# A nanobody against a Bacillaceae histidine phosphatase family protein

Target, a histidine phosphatase family protein from Bacillaceae: MDDTRYIWILRHGLTEYNEQRRYCGWSNPSLQSSWEPSSHLIKELNLPSSCLLFSSDLLRCQETASMVYPWKKPIIDQGWREIHFGTWEGKTYEDLKENPRYRQWLNDPSLVSPPGGETLSAFHFRIQEAWETAWNHGAENTVIFTHGGVIREWIKVAADQKPSLWHIPYGGGIKASFQEREGGRVCISLQVVPSTENDNG

Starting nanobody (VHH), the binder: EVQLVESGGGLVQAGGSLRLSCAASGSDLGGYENRWYRQAPGKQRELVASIDRDGDTDYVDSVKGRFTISRDNAENTLYLQMNSLKPEDTAVYYCWDNPNRFLDLEYWGQGTQVTVSS

The predicted pose of the binder on its target:
Amino acid sequence: MDDTRYIWILRHGLTEYNEQRRYCGWSNPSLQSSWEPSSHLIKELNLPSSCLLFSSDLLRCQETASMVYPWKKPIIDQGWREIHFGTWEGKTYEDLKENPRYRQWLNDPSLVSPPGGETLSAFHFRIQEAWETAWNHGAENTVIFTHGGVIREWIKVAADQKPSLWHIPYGGGIKASFQEREGGRVCISLQVVPSTENDNG
Amino acid sequence: EVQLVESGGGLVQAGGSLRLSCAASGSDLGGYENRWYRQAPGKQRELVASIDRDGDTDYVDSVKGRFTISRDNAENTLYLQMNSLKPEDTAVYYCWDNPNRFLDLEYWGQGTQVTVSS
């Protein structure tokens, strides 16, 4: 039987670095004490109670997972970490905008990397590996807690789509479905969760 | 300091056209994504159009075929060509910039008023 498999790939909640617009890659801040997923967010995610659960090892992801799935212990996989910003960790765009290497990186992140950080190709490759690991478990429902940059890269890896037009709030993400068919894995649907619609309230 | 300054708004009759401009300083447009948003009185701000680093565009359904987003990287300016304007297009229009795919940066302009009379 060829069954549809469902993936939720979800962004961690808000940290102090995020609020301050600071690069937050392998830096390991906790969630802000005031941040929690709203009841509306939880309802709109429509998450399965029975799933294979993954998380980045970084605290912000693990803490988010424990708020959403307090009864489950995730498989920790460092492949779901945000990109490493090296010496740019904790810096803002304003701190870096006159740095020639930073401007080169903004122009084409494939040609340079943050000093002491991760190349874009290394980032891409480890996300591919983390995705294959998650897929090879064979679960009908898989939930992954990760980071904004990872989700954007995963959309390219898993579905060959451009992520630039997608808004993913803290605690939100992408719900996707896949089928294995002759010729390989096929992405059937992608949608942002919670769904984006005009707020009539 | 990053500054985005919109211009080109005004009063126009239904069926008319306007071209909005957004001049950026302190940030290079096209680093990752640029957008136009609008906010009508009493409503939430809504996305109108977007353009990514490669120049690929997208539009909200209500403006498809009438509006065109574009960017001139050499002049560091974002544009919105608005044709066949309707009273429903009346709003303050805002330029938006995210110079980097790895941050949720949001730089906003001050807005420019567009008023479409019947």

Residues are numbered sequentially along each chain, without an antibody numbering scheme. All structures and outcomes were computed, and none came from experiment.

The site combined helices and loops. At the start, the binder's CDR3 set Phe102 among the target's Ile83, Phe85, Trp105 and Gly149, while its Asp104 formed salt bridges with target Arg11 and Arg152. CDR1 reached target Tyr93 and Arg103, and three CDR2 aspartates paired with target Lys162.

Each variant was built on, and compared with, the best design so far, called the parent sequence. Mutations always refer to the binder.

## CDR3 positions 99 to 101

P99Q replaced a proline that rested against Tyr93, on a target helix. This variant was predicted to lower affinity and was dropped. It gave no reliable bound structure, so its contacts could not be read. Proline restricts the backbone, and glutamine may have left the loop less well shaped.

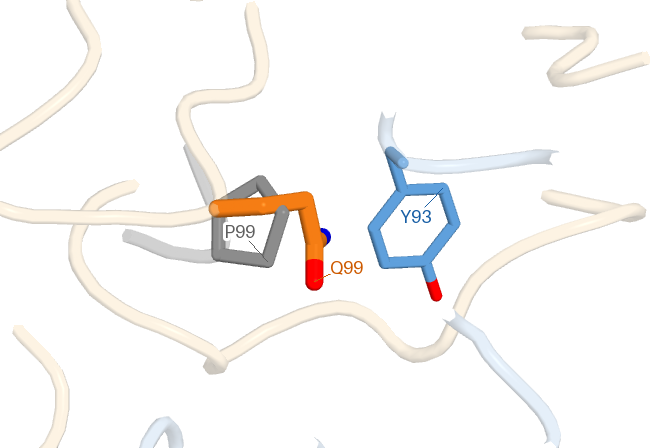
The P99Q site beside target Tyr93, with the old side chain in gray, the new one in orange and target residues in blue. In every panel, a dashed line is a polar contact in that particular model; some don't hold up in repeat predictions, and the text doesn't count them.

R101H removed an arginine that formed a salt bridge with target Glu153 but also lay near the like-charged Lys156. The mutation was predicted to be neutral for binding, and the parent sequence stayed. Histidine packed against target Arg152, and binder Asn100 gained a hydrogen bond to target Tyr102. Losing an attraction and a repulsion together may have cost little overall.

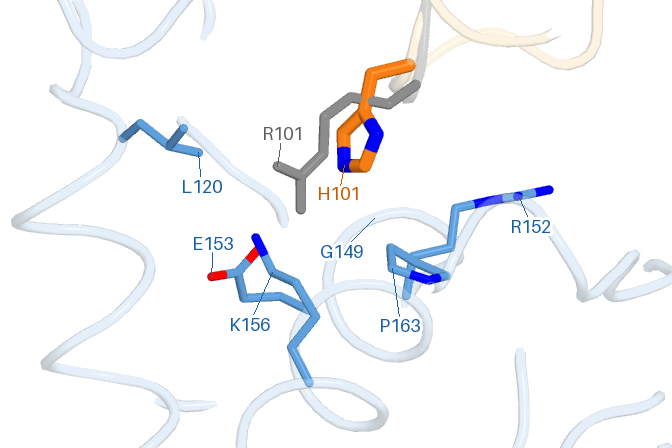
R101H with target Arg152, Glu153, Lys156 and their neighbors.

N100F+Y107S changed an asparagine lying against target Tyr23 and Leu106, and a tyrosine that only grazed target Tyr93 and Glu94. Set against the parent sequence, this variant was modelled as a far weaker binder and was discarded. No dependable binding arrangement emerged. Phenylalanine might have crowded the interface, but the two mutations could not be judged separately.

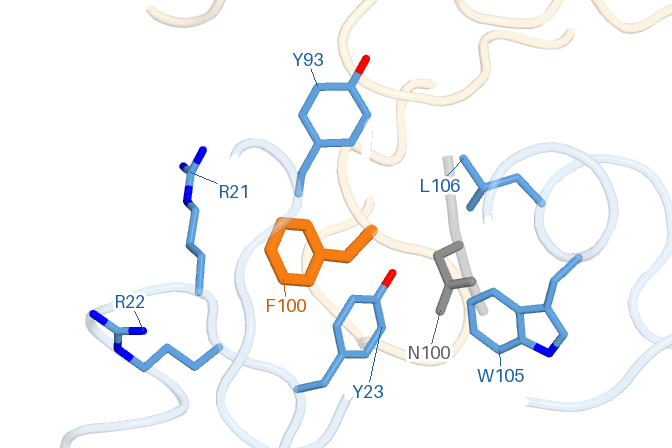
N100F among target residues including Tyr23, Tyr93, Trp105 and Leu106.

## The rim of the interface

E33P altered a CDR1 glutamate that made only glancing contact with target Ser164 and Leu165. The prediction was a setback, so the glutamate stayed. The complex could not be modelled with confidence. With so little direct contact to lose, a backbone effect seemed plausible, since proline lacks an amide hydrogen and tolerates few conformations.

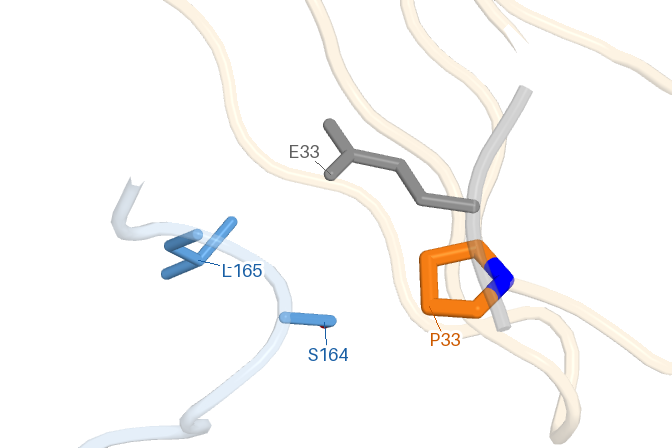
E33P beside target Ser164 and Leu165.

E106D shortened a CDR3 glutamate that just brushed target Arg21. Computationally, this variant bound comparably to the parent sequence and was not adopted. Aspartate formed a salt bridge with Arg21, while binder Leu105 lost its packing against target Tyr93. The gain and loss may have offset each other.

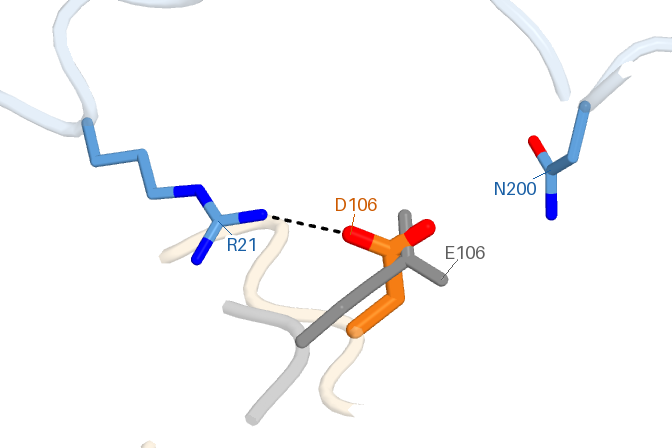
E106D with target Arg21 and Asn200.

## The hydrophobic pocket and its edge

R101T again removed the arginine lying between target Glu153 and Lys156. The mutant was expected to bind much as the parent sequence did, and was set aside. Threonine made only faint contact with target Arg152. As with histidine, the result suggested that the arginine's salt bridge offered little net benefit.

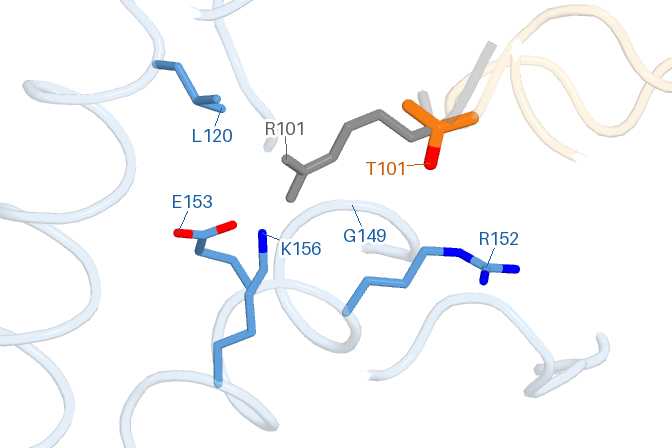
R101T near target Arg152, Glu153 and Lys156.

R101I+F102W changed that same arginine together with the phenylalanine seated among target Ile83, Phe85, Trp105 and Gly149. The pair was predicted to enhance affinity, and this variant became the parent sequence.

Isoleucine packed against target Arg152. Tryptophan kept all the phenylalanine's partners and also reached target Tyr23 and Phe123, while binder Leu103 gained contact with target Arg22 and Tyr93. Binder Asn100 traded its packing for a hydrogen bond to target Tyr102, and binder Asp104 lost its hydrogen bond to target Tyr170. A larger ring plausibly filled the pocket better, and isoleucine suited the aliphatic stem of Arg152, but neither mutation was tested alone.

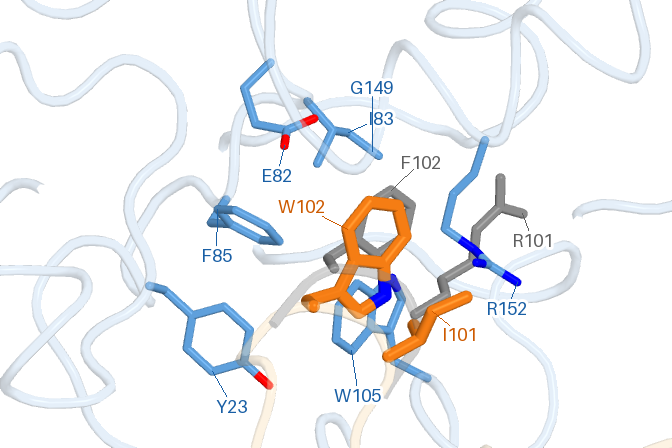
R101I+F102W with target Tyr23, Ile83, Phe85, Trp105, Arg152 and nearby residues.

## Around the target's Leu106 and Tyr23

G31L+N98K changed a CDR1 glycine and a CDR3 asparagine, neither in steady contact with the target. Together they were predicted to benefit binding, and both were carried forward. Leu31 packed against target Leu106, whereas Lys98 found no lasting partner. Binder Gly26 gained a backbone hydrogen bond to target Lys97, and binder Ser27 bonded to target Tyr93. Binder Asn100 moved from target Tyr102 back onto Leu106. Covering this nonpolar patch may have helped, although an indirect effect of the lysine could not be excluded.

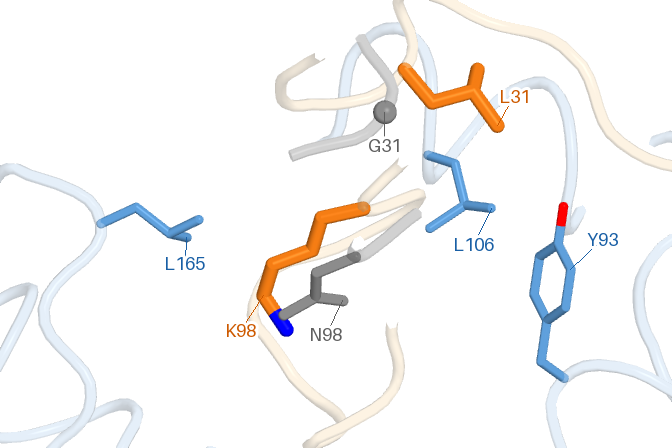
G31L+N98K with target Tyr93, Leu106 and Leu165.

N100S shrank the asparagine that now leaned on target Leu106. This variant was modelled as a stronger binder and became the parent sequence. Serine gave up that packing and formed a hydrogen bond with target Tyr23. A small polar side chain apparently suited this spot, in keeping with the possible crowding by phenylalanine earlier.

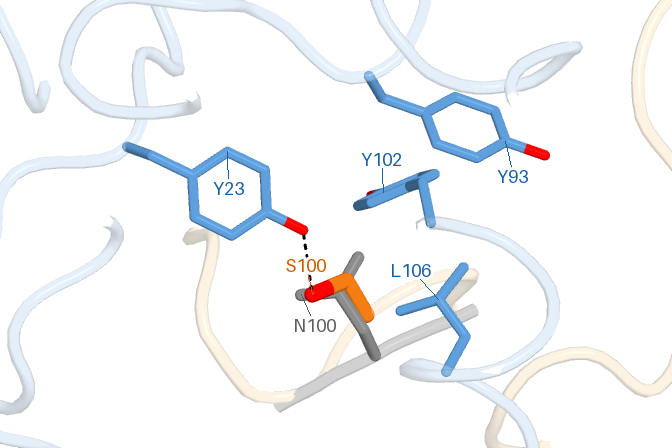
N100S with target Tyr23, Tyr93, Tyr102 and Leu106.

L103T replaced a CDR3 leucine that lay against target Arg22, Tyr23 and Tyr93. In the prediction this was a neutral change, so leucine remained. Threonine packed on target Arg21 and Tyr23. Binder Glu33 gained contact with target Leu165, while binder Trp102 lost target Phe123. The contacts seemed to have been redistributed with little net effect.

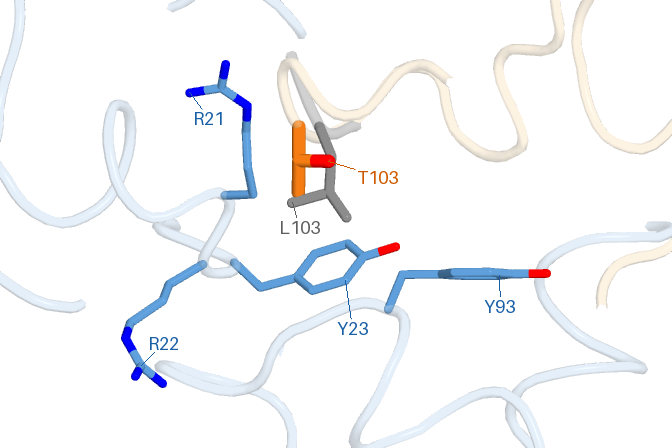
L103T against target Arg21, Arg22, Tyr23 and Tyr93.

## Tyrosines in CDR1 and CDR3

Y32S removed a CDR1 tyrosine that had originally hydrogen-bonded to target Arg152 but by now only skimmed target Ser164. Computationally, the variant bound more favorably than the parent sequence and replaced it. Serine had no steady target contact, but neighboring Leu31 now packed against target Arg103 and Asn107. Binder Ser27 lost its bond to target Tyr93, and binder Glu1 came near the like-charged target Glu94. Removing the ring may have let CDR1 settle differently, although these mixed changes did not fully explain the gain.

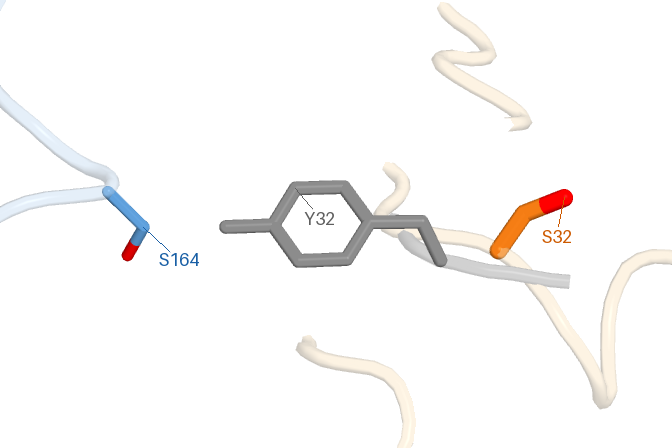
Y32S near target Ser164.

Y107F took the hydroxyl from the CDR3 tyrosine that lightly touched target Tyr93 and Glu94. The mutant was expected to bind about as well as the parent sequence and was not kept. Phenylalanine made no consistent contact, suggesting that the hydroxyl and its faint interactions mattered little.

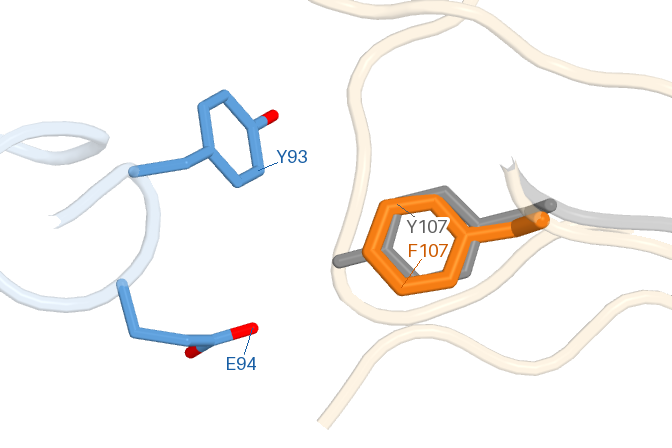
Y107F near target Tyr93 and Glu94.

## CDR3 against the target's Tyr93

P99L exchanged the proline resting on target Tyr93 for another nonpolar residue. It was predicted to lower affinity sharply and was rejected. Leucine still packed against Tyr93, but binder Gly26 lost its backbone bond to target Lys97, and binder Asp104 no longer packed on target Tyr170. Nonpolar contact alone was apparently insufficient, which pointed to a role for proline in shaping the loop.

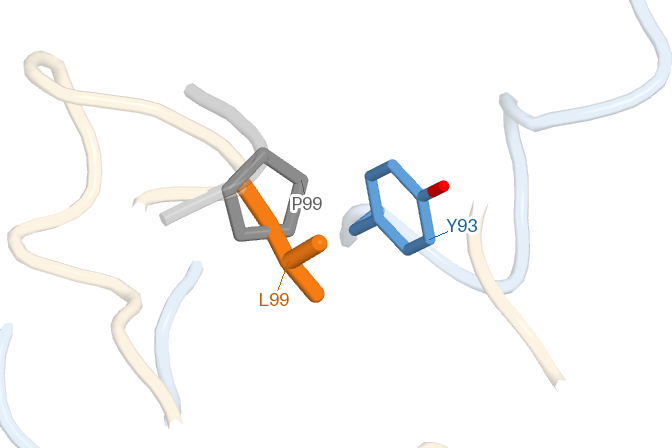
P99L beside target Tyr93.

S100V replaced the serine that hydrogen-bonded to target Tyr23. The mutation was predicted to be detrimental to binding, so serine stayed. Valine packed against target Tyr23 and Tyr93, while binder Trp102 lost contact with target Glu82. The added packing seemingly could not repay the lost hydrogen bond, and the branched side chain may have nudged the tryptophan.

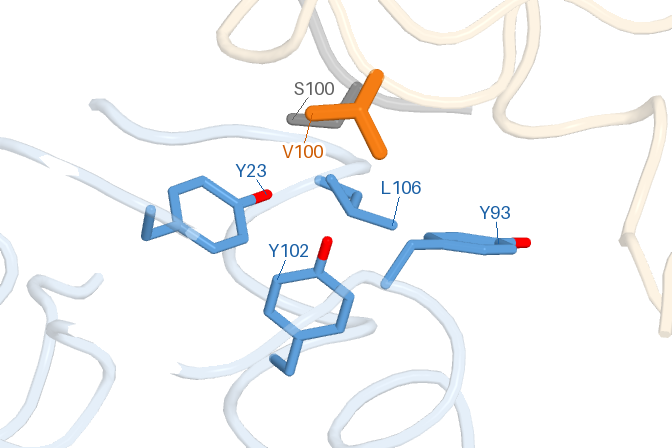
S100V with target Tyr23, Tyr93, Tyr102 and Leu106.

P99S put a small polar residue in place of the proline on target Tyr93. This variant was modelled as a far weaker binder than the parent sequence and was discarded. Serine made no steady contact. Binder Gly26 lost its bond to target Lys97, binder Leu31 left target Arg103, and binder Glu1 moved away from target Glu94. Glutamine, leucine and serine had all fared worse despite their different chemistries, so proline's rigid ring was probably what mattered.

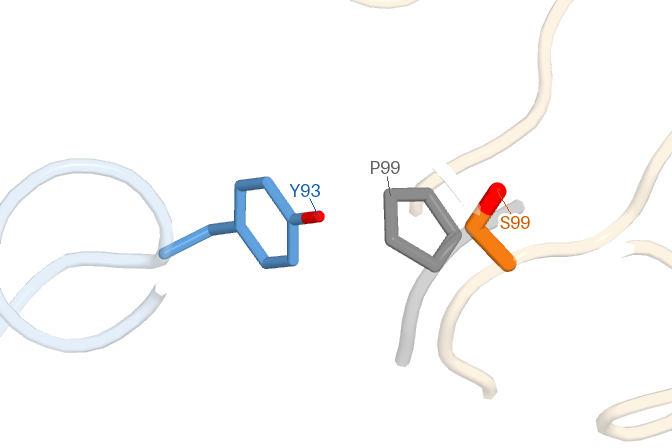
P99S beside target Tyr93.

## The whole interface

The best design carried G31L+Y32S+N98K+N100S+R101I+F102W. It was predicted to bind far better than the starting nanobody, and its interface was modelled with confidence.

Final sequence: EVQLVESGGGLVQAGGSLRLSCAASGSDLGLSENRWYRQAPGKQRELVASIDRDGDTDYVDSVKGRFTISRDNAENTLYLQMNSLKPEDTAVYYCWDKPSIWLDLEYWGQGTQVTVSS

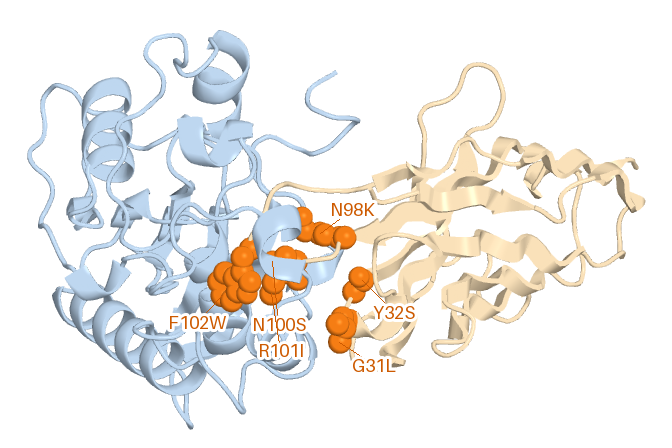
The final complex, with the target in pale blue, the binder in pale orange and side chains that differ from the start as orange spheres.

The predictions favored an interface centered on CDR3, with proline at binder position 99 against target Tyr93 and a small hydrogen-bonding serine at 100 facing target Tyr23. The favored design placed tryptophan at 102 in the pocket lined by target Ile83, Phe85, Trp105 and Phe123, and isoleucine at 101 against target Arg152, although these two were only tested together. Position 101 did not appear to need a charge, and 103 accepted leucine or threonine.

In CDR1, the predictions favored serine over tyrosine at 32, and leucine at 31 as introduced alongside Lys98. Binder Asp28, Asp52, Asp56 and Asp104 paired with the target's basic Arg103, Lys162 and Arg11, though none was mutated to test its importance. Conservative changes at binder positions 106 and 107 made little predicted difference. The changes to avoid, by these predictions, were replacing Pro99, introducing proline at 33, and placing valine, or possibly larger nonpolar residues, at 100.